Scientist: A threonine on a strand of this target meets the starting nanobody through both hydrogen bonds and packing, with a helix alongside completing the site. The target is an Lrp/AsnC family transcriptional regulator from Thermoprotei.

Its sequence is: MAEILVFIVAEPSRLDSVGRAIKNIAGVKEVASVTGEYDLVVRIEAKDIETALRTVKDSILPIQGIRKTITSIIVEKY

The starting nanobody is: DVQLVESGGGLVQPGGSLRLSCAASESIADIDLLAWYRQGPGEQRELVAVITAVRGTYYADSVKGRFTISRDNAKNMVYLLMSNLRPEDTAVYYCNRFGSEPWGQGTQVTVSS

Predicted complex (target, then binder):
Amino acid sequence: MAEILVFIVAEPSRLDSVGRAIKNIAGVKEVASVTGEYDLVVRIEAKDIETALRTVKDSILPIQGIRKTITSIIVEKY
Amino acid sequence: DVQLVESGGGLVQPGGSLRLSCAASESIADIDLLAWYRQGPGEQRELVAVITAVRGTYYADSVKGRFTISRDNAKNMVYLLMSNLRPEDTAVYYCNRFGSEPWGQGTQVTVSS
């Protein structure tokens, strides 16, 4: 199993629709609206890193209202 | 749309090294996932490496610590440093926004004695 965090900057008028669309994607475990530089933080779990990254490319990035994603690969959980 | 143009391929002997370059037509600073793929003779295109906006990396098992992906956002470049090359690394190599159309022309790498 592999996990990634995806930080998202979204168009303000579309933030809620983006968050709701992401929540329904297979492999997405958490979606949170956050303070700071980013608008949403998403945690994705998949069988391997390649599958997790494909979720970002195929299911997240096409959502209207996303301006930018920043993906961090989780290398260790404590 | 950003265009990504591959270069740096060539003929190299087994055990040799080669650095591939990928020049972007626009800024890559806001592009999260950038990747190298390759397609060998009669084979399907396969993922080789990915680099994220924060320089997290992923590599296919087949390149077993022999390849290094990097990005230079200031120069709008992505690189693939290939070391200890083997004949099975022979392929056309493509640089891409993680599997997105359209694909470029690619750059041929041939590893032969």

Colleague: That is target T71. Every structure and binding effect we discuss is inferred by computation, not observed. Numbering is sequential along each chain, with no antibody scheme. Replacements are always in the binder, made on the parent, meaning the best design so far.

Scientist: What about D to H at position 32 with G to W at position 99? D32, in CDR1, hydrogen-bonds to target T69 and T71 and lies against I70. G99, in CDR3, grazes target K57.

Colleague: The variant scores far below the parent, with no reliable binding arrangement. Lost hydrogen bonds or added bulk could be responsible.

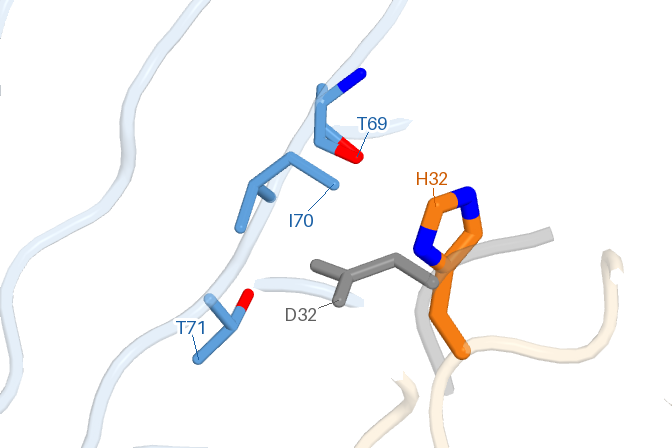
D to H at position 32 beside target T69, I70 and T71, with the old side chain gray, the new one orange and target residues blue. The close-ups each come from a single predicted structure, whose polar contacts are dashed; some don't hold up in repeat predictions, and the text doesn't count them.

Scientist: And D to N at position 32 with V to K at position 54? V54, in CDR2, rests on target I70.

Colleague: Predicted affinity is much lower, and the complex is uncertain. Asparagine keeps aspartate's shape without its charge, while lysine brings charge beside a hydrophobic residue. Either might hurt.

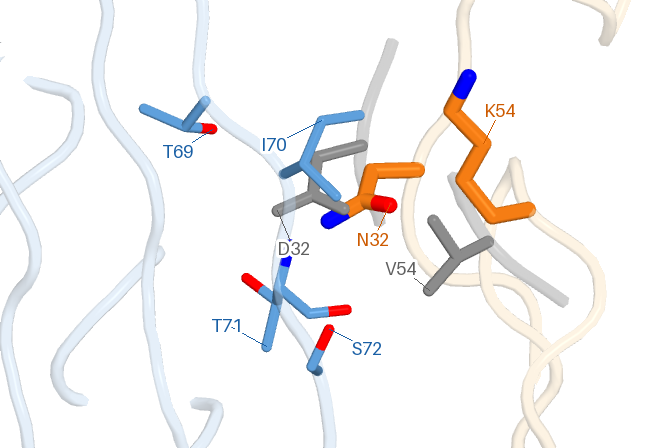
D to N at position 32 and V to K at position 54, with target T69 through S72.

Scientist: In CDR1, D30 forms a salt bridge with target K68, and L33 touches target L53, V56 and T71. What of D to E at position 30 with L to H at position 33?

Colleague: That pair is predicted to be very harmful, leaving no dependable placement. Polar histidine may suit the hydrophobic patch poorly, or the longer acid may misalign the salt bridge.

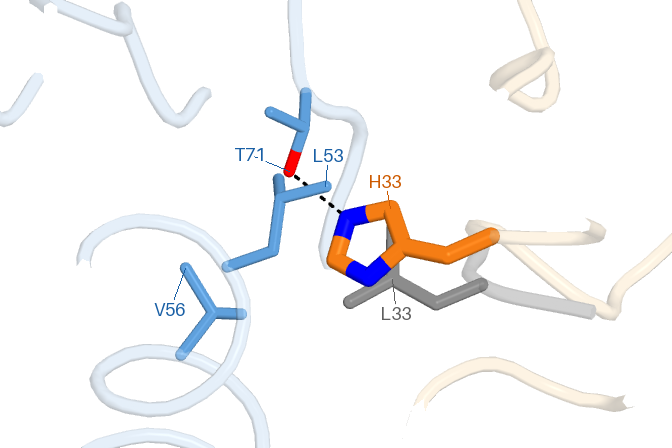
L to H at position 33, with target L53, V56 and T71.

Scientist: How about G to Q at position 99, where glycine skims target K57?

Colleague: It scores above the parent and takes its place. Glutamine only brushes target R54 and K57, and such light contacts explain little.

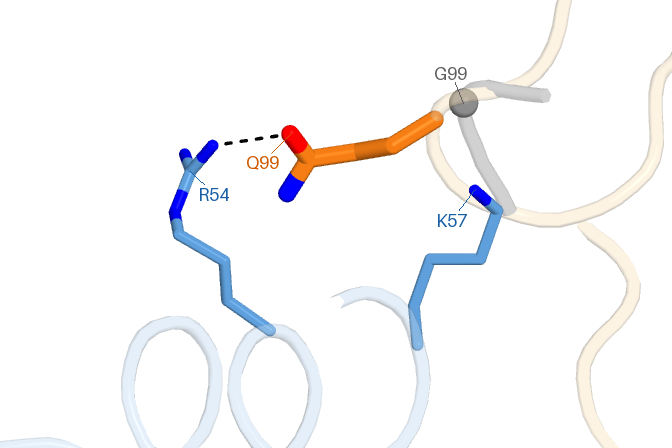
G to Q at position 99, with target R54 and K57.

Scientist: From that light contact, what does Q to V at position 99 do?

Colleague: Predicted affinity is much lower. Valine leans on target R54 and its backbone hydrogen-bonds to target K57, so the contacts don't explain the drop. Perhaps branching near the backbone strains the loop.

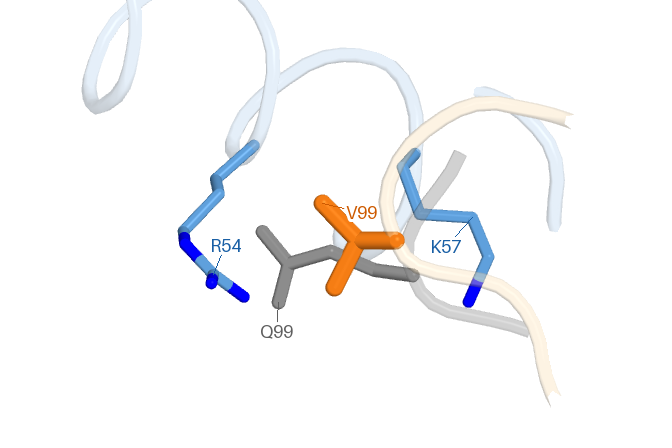
Q to V at position 99, with target R54 and K57.

Scientist: And Q to L at position 99, replacing the same glutamine?

Colleague: This scores below the parent, so Q99 stays. Leucine lies against target R54 and K57, but binder F98 loses its contact with K57. The neighbours may compete for that surface here.

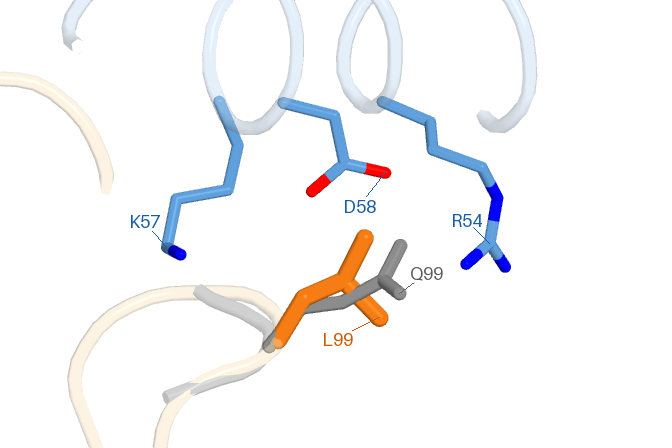
Q to L at position 99, with target R54, K57 and D58.

Scientist: Back at the residues touching the target strand, what about D to G at position 32 with V to M at position 54?

Colleague: They are predicted to be very harmful, and no clear binding mode emerges. Glycine has no side chain to offer hydrogen bonds, though methionine may contribute too.

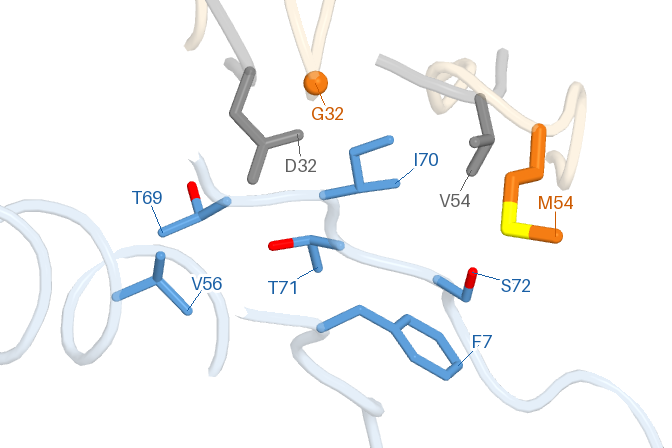
D to G at position 32 and V to M at position 54, with target F7, V56 and T69 through S72.

Scientist: Take D to M at position 32, by the target threonines, with Q to W at position 99, by target R54 and K57.

Colleague: That variant scores far below the parent and cannot be placed reliably. Methionine probably cannot supply aspartate's hydrogen bonds, and tryptophan's own effect is unknown.

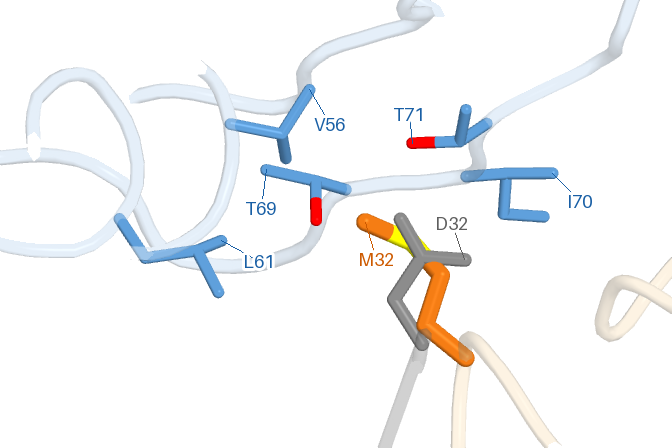
D to M at position 32, with target V56, L61 and T69 through T71.

Scientist: At those same contacts, what about D to N at position 32 with Q to L at position 99?

Colleague: Predicted affinity is much lower, with no trustworthy complex. The leucine alone costs less and keeps a defined interface, which implicates asparagine. The site may need aspartate's charge, or both its oxygens as hydrogen-bond acceptors.

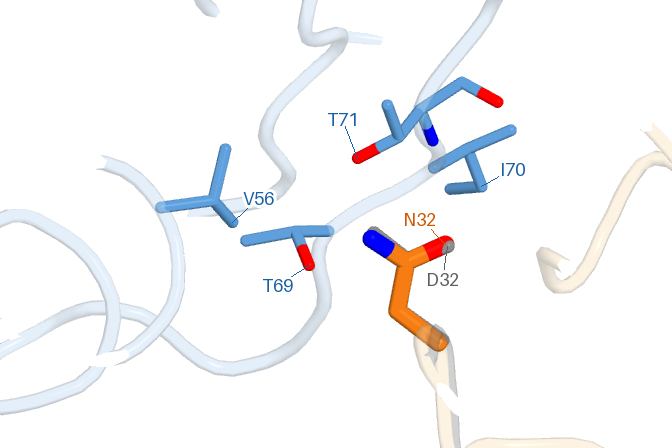
D to N at position 32, laid onto the earlier design's pose, with target V56 and T69 through T71.

Scientist: F98, in CDR3, sits against target L53, R54 and K57. How does F to W at position 98 fare?

Colleague: On its own, it is predicted to be very harmful. No convincing arrangement remains, perhaps because the larger ring cannot fit against the helix.

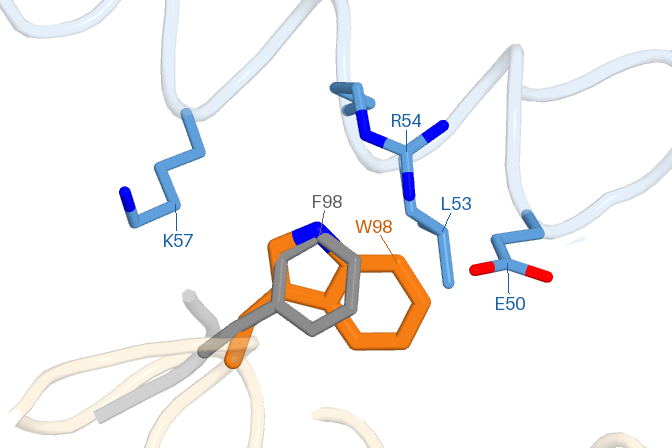
F to W at position 98, with target E50, L53, R54 and K57.

Scientist: And D to L at position 32 with Q to E at position 99, where the old residues meet the target's strand and helix respectively?

Colleague: The combination scores far below the parent, and its geometry is unresolved. Glutamate might complement the basic target residues, but losing the polar group at binder position 32 could outweigh any benefit.

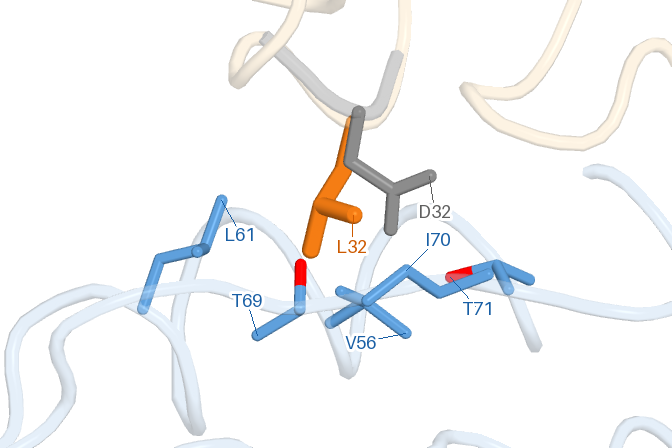
D to L at position 32, laid onto the earlier design's pose, with target V56, L61 and T69 through T71.

Scientist: What about D to S at position 30 with D to N at position 32? Those aspartates engage target K68 and the two threonines.

Colleague: Predicted affinity is much lower, and the binder finds no definite position. Removing both negative charges probably weakens its hold on the strand.

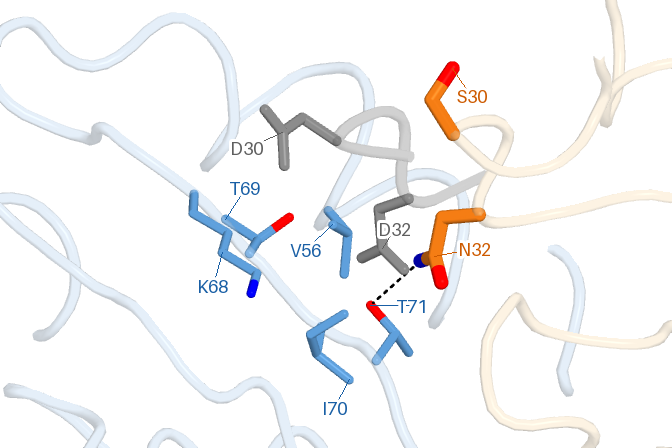
D to S at position 30 and D to N at position 32, with target V56 and K68 through T71.

Scientist: Consider V to I at position 50 with F to N at position 98. Both old residues touch target L53, and the phenylalanine also reaches R54 and K57.

Colleague: Together they are predicted to be very harmful. Isoleucine adds contact with target I73, while asparagine hydrogen-bonds to the backbone of target L53 but misses R54 and K57. Binder D32 also loses target T69, and binder L33 loses target V56. The missing ring may let the interface shift, though neither replacement is isolated.

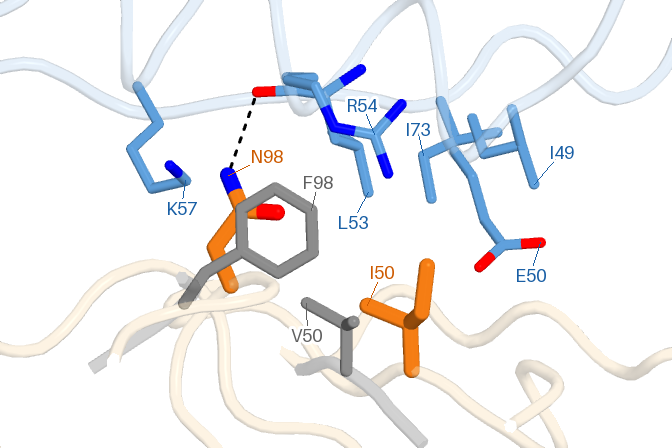
V to I at position 50 and F to N at position 98, with target I49, E50, L53, R54, K57 and I73.

Scientist: What of L to F at position 33 with V to G at position 54? In this parent, the leucine touches target L53 and V56, and the valine target I70.

Colleague: Predicted affinity is higher, making this the new parent. Phenylalanine reaches target V56, K57, L61 and T71, while glycine makes a backbone-to-backbone hydrogen bond with T71. Binder Y58 gains a hydrogen bond to target E50. Glycine may let CDR2 settle closer, but either replacement could be responsible.

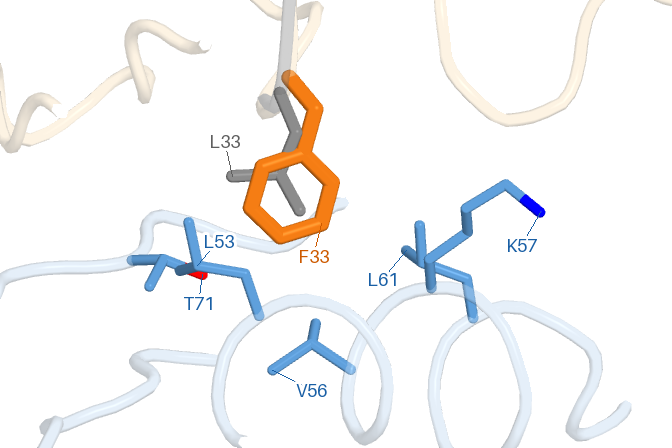
L to F at position 33, with target L53, V56, K57, L61 and T71.

Scientist: Then F to L at position 33, replacing that ring, with Q to L at position 99, where glutamine now just grazes target K57?

Colleague: The pair is predicted to be helpful, and both are carried forward. L33 touches only target V56, while L99 rests on target R54 and K57. This time binder F98 keeps its K57 contact, which may be why the leucine is accommodated now. The two effects cannot be separated.

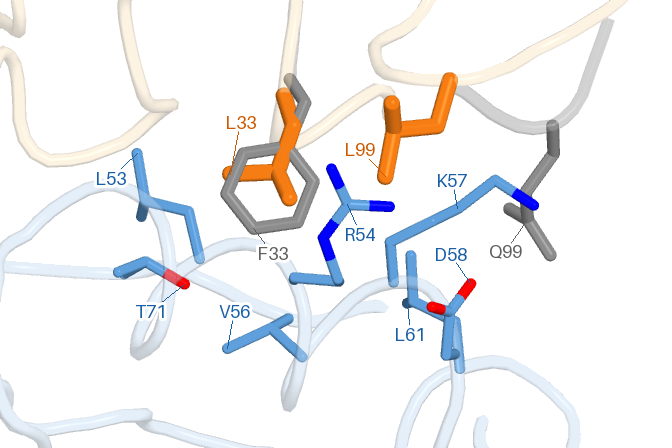
F to L at position 33 and Q to L at position 99, with target L53, R54, V56, K57, D58, L61 and T71.

Scientist: And L to F at position 33 with S to A at position 100? The leucine meets target V56, and the serine, in CDR3, brushes target K57.

Colleague: This scores far below the parent. Phenylalanine touches target L53, V56, K57, L61 and T71, while alanine makes no lasting contact. The contacts don't explain the drop. The ring might crowd this parent's interface, or serine might support the loop's shape.

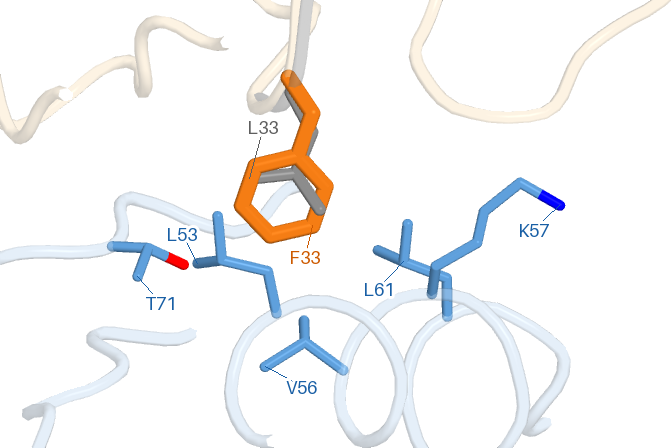
L to F at position 33, with target L53, V56, K57, L61 and T71.

Scientist: Which design is best overall?

Colleague: The current parent, carrying V to G at position 54 and G to L at position 99. It scores far above the start, with a confidently predicted interface.

Its sequence is: DVQLVESGGGLVQPGGSLRLSCAASESIADIDLLAWYRQGPGEQRELVAVITAGRGTYYADSVKGRFTISRDNAKNMVYLLMSNLRPEDTAVYYCNRFLSEPWGQGTQVTVSS

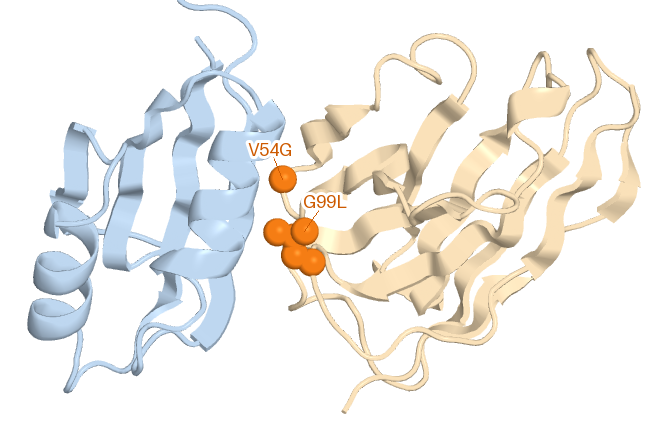
The final complex, with the target pale blue, the binder pale orange and side chains that differ from the start as orange spheres.

Scientist: So what does this target want from a binder?

Colleague: Along the strand, the predictions favor polar partners: aspartate at binder position 32 for target T69 and T71, aspartate at 30 for target K68, and hydrogen bonds from binder T52 and G54 to the T71 backbone. Along the helix, they favor hydrophobic packing from binder L33, L47, V50 and F98, with Y58 hydrogen-bonding to target E50. Position 99 depends on context: glutamine scores above leucine in an earlier parent, yet the best design has leucine.

They disfavor tryptophan at binder position 98 and valine at 99. Every variant lacking D32 also scores far below its parent, though each carries a second replacement. Extra contacts alone are no guarantee of higher predicted affinity.